The target is the TdcF protein from Enterococcus.

Target sequence: MSDKLVQPVGPYSLVRRAGSLLFVSGQLGIDPQTNQLVGGVEKQLSLAIQNVQRILASEGAALSDVVKTTVLLADMDDFKTVNDLYAIYFKEPYPARSTYAVKTLPLHARVEIEVIAQCNE

Starting minibinder sequence: SVVSPRTERVARNVLIGLGMPDENFTKELAKAVQKAVDVAEKYGLNEAQLRVQLRKSLKEEFPHFTQEFRDELIDEIIKQMKN

The two are predicted to dock like this:
Amino acid sequence: MSDKLVQPVGPYSLVRRAGSLLFVSGQLGIDPQTNQLVGGVEKQLSLAIQNVQRILASEGAALSDVVKTTVLLADMDDFKTVNDLYAIYFKEPYPARSTYAVKTLPLHARVEIEVIAQCNE
Amino acid sequence: SVVSPRTERVARNVLIGLGMPDENFTKELAKAVQKAVDVAEKYGLNEAQLRVQLRKSLKEEFPHFTQEFRDELIDEIIKQMKN
Repeated sequence: MSDKLVQPVGPYSLVRRAGSLLFVSGQLGIDPQTNQLVGGVEKQLSLAIQNVQRILASEGAALSDVVKTTVLLADMDDFKTVNDLYAIYFKEPYPARSTYAVKTLPLHARVEIEVIAQCNE
Repeated sequence: SVVSPRTERVARNVLIGLGMPDENFTKELAKAVQKAVDVAEKYGLNEAQLRVQLRKSLKEEFPHFTQEFRDELIDEIIKQMKN
């Protein structure tokens, strides 16, 4: 897996530490090598989660440390497809989760995910 | 099904080929691939028949993936099995 991070395009941090918590900015299915949004909601979510993994790894954390996810969809019709992918990456004990549709996502993405992780070191 | 090292390698290389490398996804994909390969070996299936088995096992494992993504996975699986 590449260690390359997708850099912010605006006035925000990829991740902020507050005590034992890591707050990760919303991630899109952007390929860090091409800096382009990939096609299809499955590829988009998989890459968005991998981007989260890379950011967490840069802070010494992993997906198993995630305690909260927020999943933003362009269309709730993608909910079940997103669930199938999500279950590949997030295992018991599951993060608390919010999922809802929004009017538009950046780059007209179909999915965005942000997480909060607990990293005790 | 018990996932063979060859099937795990195929699944890993499939995800690399699609630009989505991930060990968790590799493990889940390998389960679906192994189910289809086991049937194909038991009954001596040709490539077209293996594709049918892959579609069945991928739908069983990932019931809500789109057909377009499943077809993309199947094409790459067949490609990687030839290596």

Nothing here was measured; all structures and outcomes are computed predictions.

The first trial made three swaps in the binder: V10->I, D22->N and L45->F. Loop residue D22 rested against the target's Y89, while the other two had no steady contact. Together they produced a predicted gain in binding and were carried forward. N22 stayed against Y89, and the binder's nearby N24 now packed on the target's I88 and hydrogen-bonded to its backbone. A neutral amide may suit this greasy patch better than an acid, though no swap was tested alone.

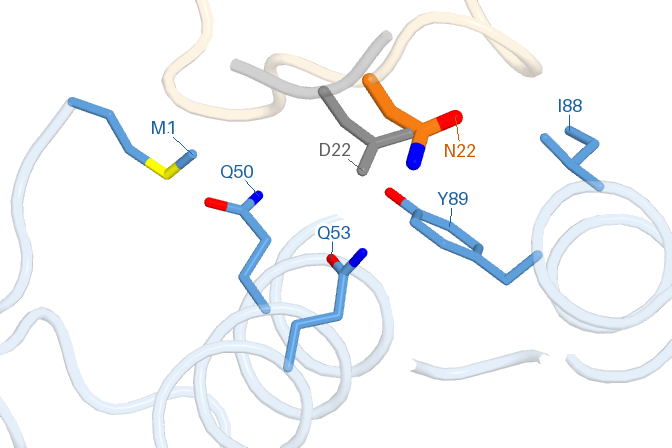
D22->N near target I88 and Y89, with the old side chain in gray, the new in orange and target residues in blue. Here and below, any dashes link polar atoms that lie close in one sampled model; the text counts only contacts that most of the models share.

Trial 2 combined N22->D, restoring the acid beside the target's Y89, with H64->K. H64, in another binder loop, touched the target's K80 and hydrogen-bonded with its T81 and D84. The pair greatly weakened the predicted interaction, leaving no reliable placement for the binder. A lysine so near the target's K80 may have been repelled, though N22->D could also have contributed.

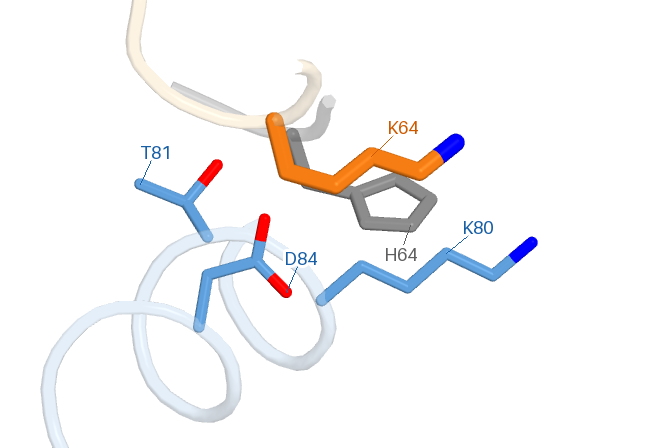
H64->K with target K80, T81 and D84.

Trial 3 paired N22->D with H64->S at the same two contact sites. What we saw was looser predicted binding. Serine kept most of histidine's contacts but lost the backbone hydrogen bond to the target's D84, and the binder's N24 and F62 stopped packing on the target's I88. Since both trials included N22->D, the comparison suggests that a small polar residue is easier to accommodate at 64 than a long positive one.

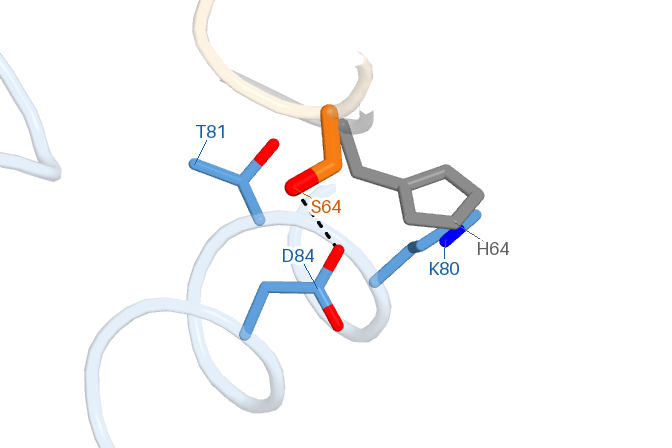
H64->S with target K80, T81 and D84.

Next came G19->F, at a loop glycine whose backbone hydrogen-bonded to the target's Q50. It produced no net change in predicted binding and was not kept. The bond survived, as it needed no side chain, and the ring found no partner of its own.

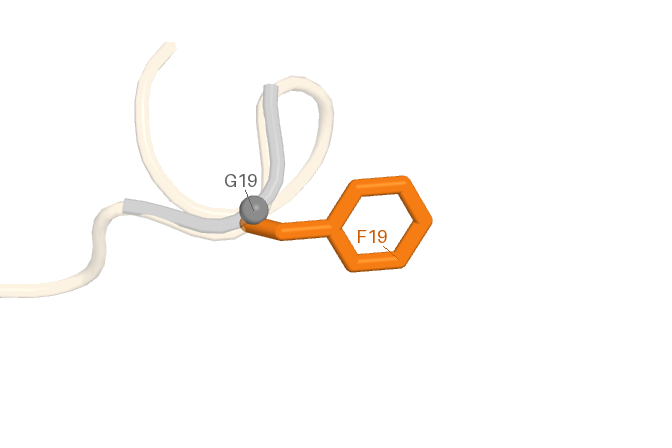
G19->F, with no target residue close enough to draw.

Trial 5 tried P21->H and E72->W. P21 only grazed the target's Q50, while E72, in the fourth helix, formed a salt bridge with the target's K43. These swaps sharply weakened the modelled interaction, and no convincing complex emerged. Tryptophan cannot supply that negative charge, and losing proline may also have loosened the loop.

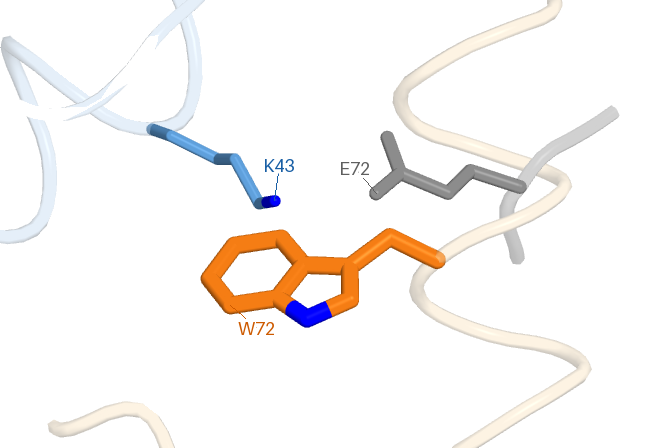
E72->W with target K43.

Trial 6 combined F25->L with E72->A, again at the partner of the target's K43. F25, in the second helix, lay against the target's L85 and I88. Predicted binding became much looser. The smaller leucine touched only I88, alanine made no steady contact, and the binder's N24 no longer packed on I88. Lost hydrophobic packing and the missing salt bridge could each have mattered.

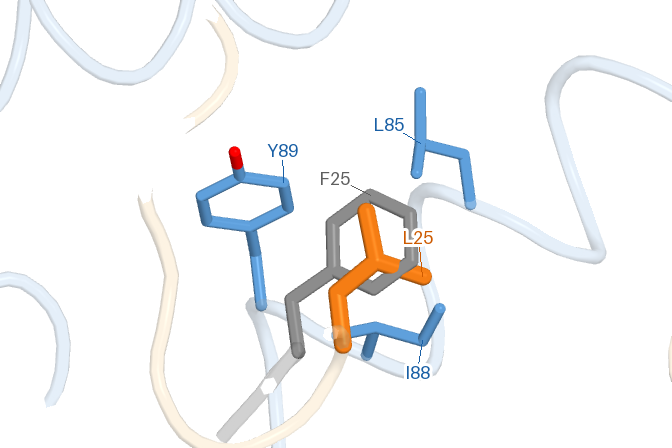
F25->L with target L85, I88 and Y89.

P63->K changed a loop proline that just brushed the target's D84. Introduced into the best design so far, it left predicted binding about the same and was set aside. K63 hydrogen-bonded to D84 through its backbone, but its positive side chain formed no salt bridge.

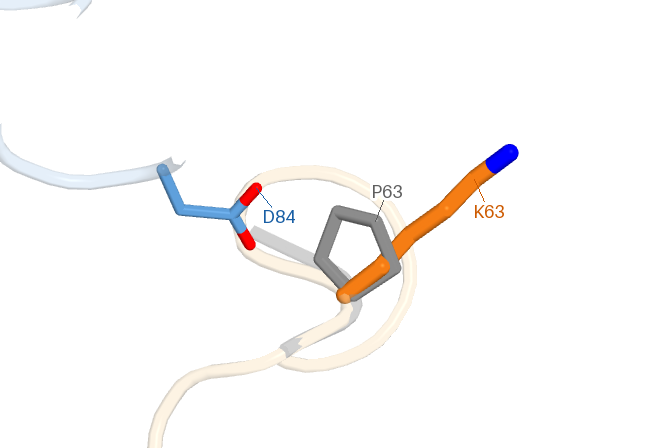
P63->K with target D84.

P63->R put arginine in place of that lightly touching proline. This swap left the predicted interaction essentially alone and was not adopted. Again the backbone bonded to the target's D84, with no salt bridge. Simply placing a positive residue near an acid apparently earns little here.

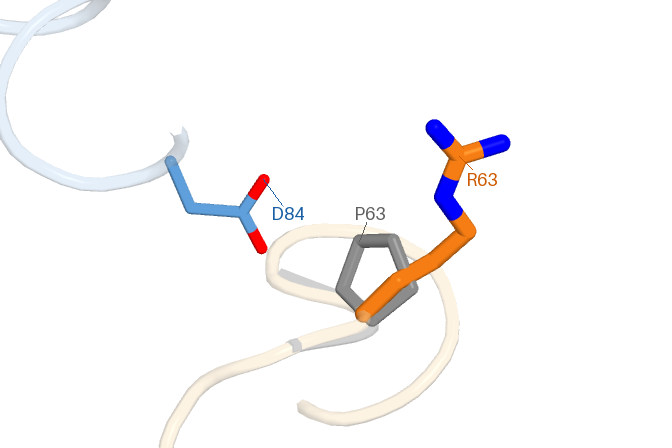
P63->R with target D84.

Trial 9 used E72->D to shorten the acid paired with the target's K43. Predicted binding held steady, and glutamate stayed in the design. Aspartate still made the salt bridge, perhaps because the flexible lysine could adjust to its shorter reach.

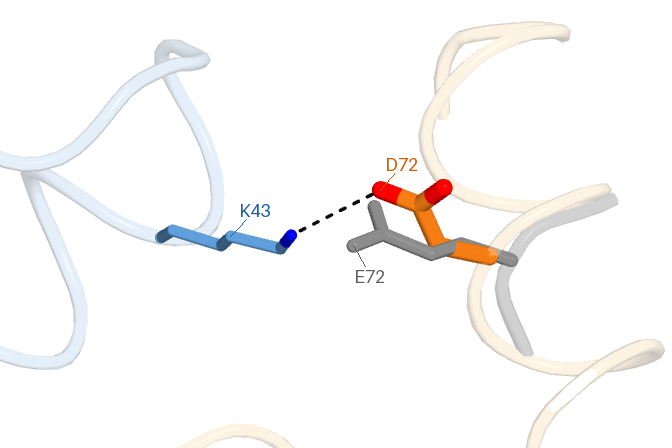
E72->D with target K43.

E72->R reversed the charge of that same partner of the target's K43. It produced a large loss in predicted binding. Arginine put a positive charge close to the lysine, turning attraction into likely repulsion. Taken with the aspartate result, this suggests that charge matters more than exact length at 72.

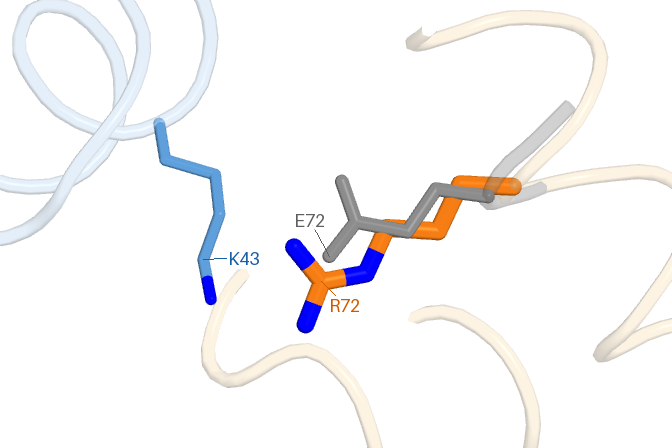
E72->R with target K43.

Trial 11 brought together L18->G, N24->K and F25->L. L18 skimmed the target's K43, N24 packed on the target's I88 and bonded to its backbone, and F25 covered the target's L85 and I88. The trio weakened the predicted interaction severely, with no trustworthy bound arrangement. Glycine may have destabilized the first helix, while the other swaps probably disturbed the grip on I88. Their shares cannot be separated.

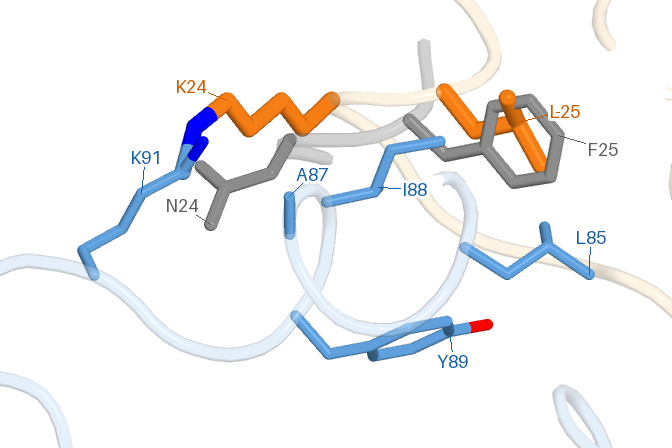
F25->L and N24->K with target L85, I88, Y89 and K91.

Q67->D altered a residue in the fourth helix with no steady target contact. We saw tighter predicted binding, and this became the best design so far. D67 made no steady contact either, so the contacts do not explain the gain. Aspartate often stabilizes the start of a helix, and here it might have steadied the adjoining binding loop.

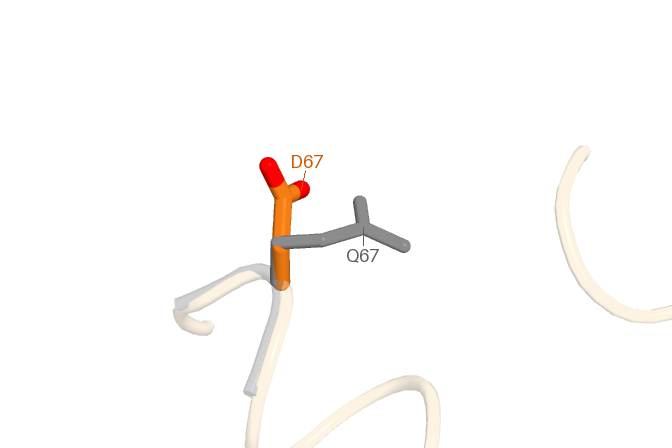
Q67->D, with no target residue close enough to draw.

Trial 13 introduced M20->L, H64->D and E72->H. Loop residue M20 lay against the target's K43 and S46, H64 met the target's K80, T81 and D84, and E72 paired with K43. The result was a steep loss in predicted binding and no dependable docking position. An acid at 64 would face the acidic D84, and a mostly neutral histidine at 72 would probably give up the salt bridge. The effect of leucine itself is unknown.

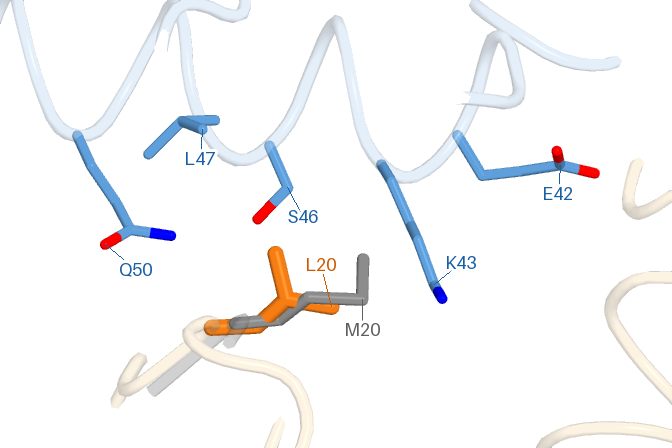
M20->L, overlaid on the earlier design's pose, with target E42, K43, S46 and Q50.

G17->A and V52->A changed the first and third helices, at residues without steady target contacts. The pair strengthened the predicted interaction and was carried forward. Neither alanine gained a steady contact, so the interface offers no explanation. Alanine favors helices more than glycine or valine does, and either swap might have firmed up the fold.

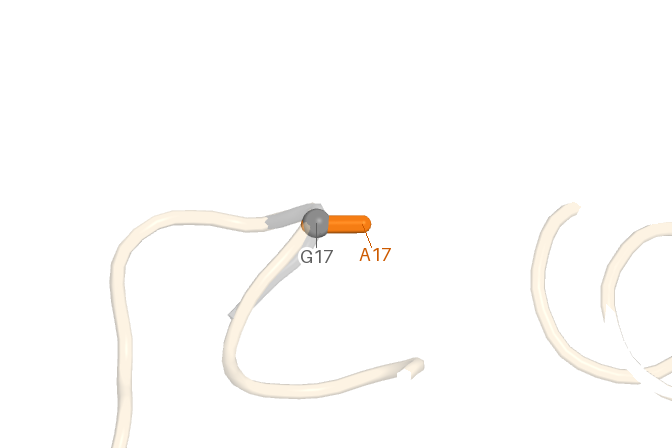
G17->A, with no target residue close enough to draw.

Trial 15 tried M20->D and N24->S. M20 packed against the target's K43 and S46, while N24 bonded to the backbone of the target's I88 and now touched its K91 as well. Modelled binding was far looser, and the binder could not be placed with confidence. Aspartate lacks methionine's nonpolar bulk, and serine may be too short to do asparagine's job.

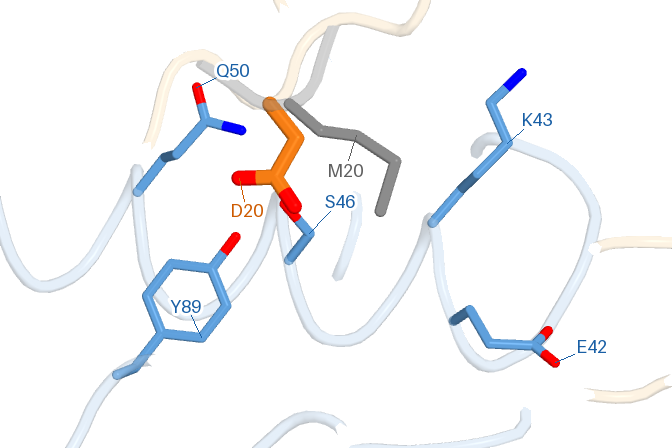
M20->D, overlaid on the earlier design's pose, with target K43, S46 and Q50.

Trial 16 made F25->H, F65->M and E72->Q. F25 rested on the target's L85 and I88, loop residue F65 on its D84 and L85, and E72 was bridged to its K43. These swaps produced a major loss in predicted binding, with no credible complex. Replacing both phenyl rings around L85 while neutralizing the acid may have undermined two anchors at once.

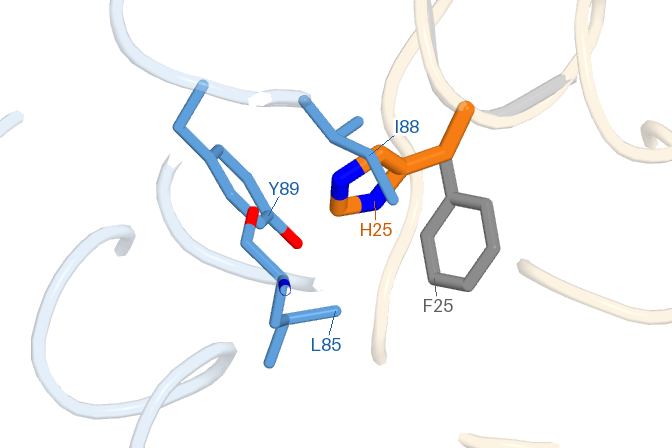
F25->H, overlaid on the earlier design's pose, with target L85, I88 and Y89.

Trial 17 combined M20->R, F65->S and F69->V. M20 contacted the target's K43 and S46, F65 its D84 and L85, and F69, in the fourth helix, its E42. The set greatly weakened the predicted interaction and left the binding position uncertain. Arginine would bring a positive charge toward K43, and the two smaller residues would offer much less packing surface. Any of these could be responsible.

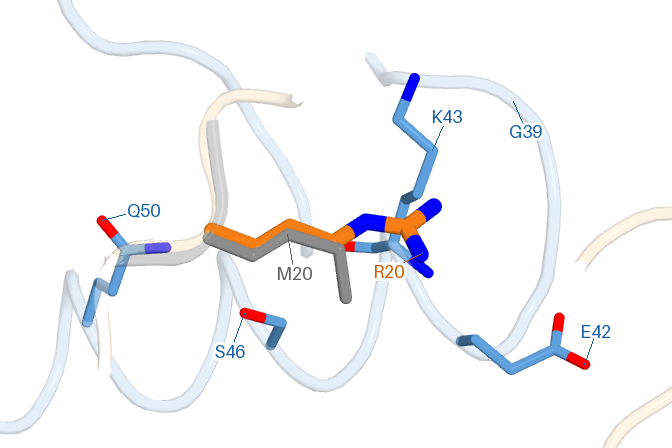
M20->R, overlaid on the earlier design's pose, with target E42, K43 and S46.

Trial 18 paired L18->Y with T66->K. L18 lightly touched the target's K43, and loop residue T66 hydrogen-bonded to the target's E42 through both backbone and side chain. Predicted binding was looser, so neither swap was kept. Y18 did pack on K43, and K66 touched the target's T81 and formed a salt bridge with its D78, but the side-chain hydrogen bond to E42 disappeared. The new contacts may not have repaid that loss, though the tyrosine could also have carried a cost.

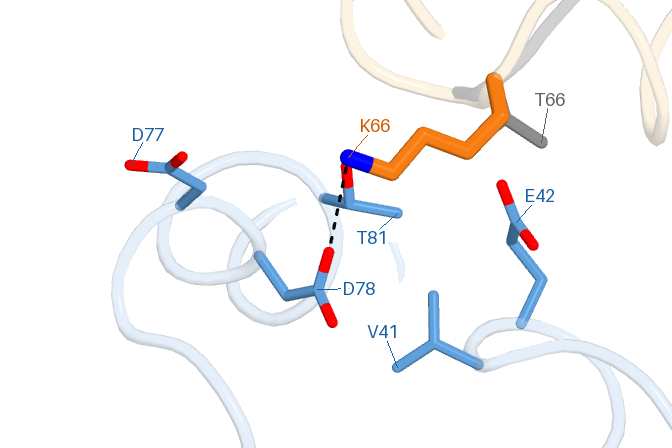
T66->K with target E42, D78 and T81.

The best design overall came from trial 14 and carried V10->I, G17->A, D22->N, L45->F, V52->A and Q67->D. It was predicted to bind far better than the starting design, with a confidently modelled interface.

Final sequence: SVVSPRTERIARNVLIALGMPNENFTKELAKAVQKAVDVAEKYGFNEAQLRAQLRKSLKEEFPHFTDEFRDELIDEIIKQMKN

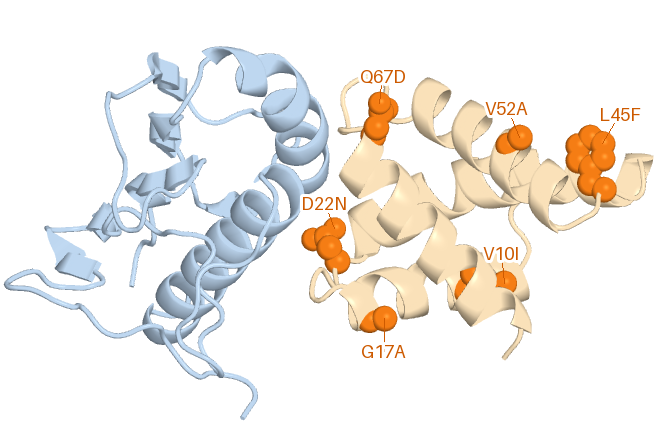
The final complex, with the target pale blue, the binder pale orange and side chains that differ from the start as orange spheres.

For this target, the predictions favor large hydrophobic side chains over its L85 and I88, supplied by the binder's F25, F62 and F65, with M20 and F69 packing around the target's E42, K43 and S46. They also favor an acid at binder position 72, either glutamate or aspartate, facing K43. Around these, the preferred design had a neutral N22 beside the target's Y89, and hydrogen bonds from G19 to target Q50, N24 to target I88, H64 to target T81 and D84, and T66 to target E42. Support for individual residues is tentative where they changed only in groups, and F62 was never varied.

The clearest thing to avoid is a positive charge facing the target's K43. Designs that shrank the hydrophobic residues or replaced N24, H64 or T66 also fared worse in prediction, while extra bulk at binder position 19 or positive charge at 63 bought nothing. Finally, the predictions favor exploring the binder's supporting helices, since all but one of the retained swaps lay at positions with no steady target contact.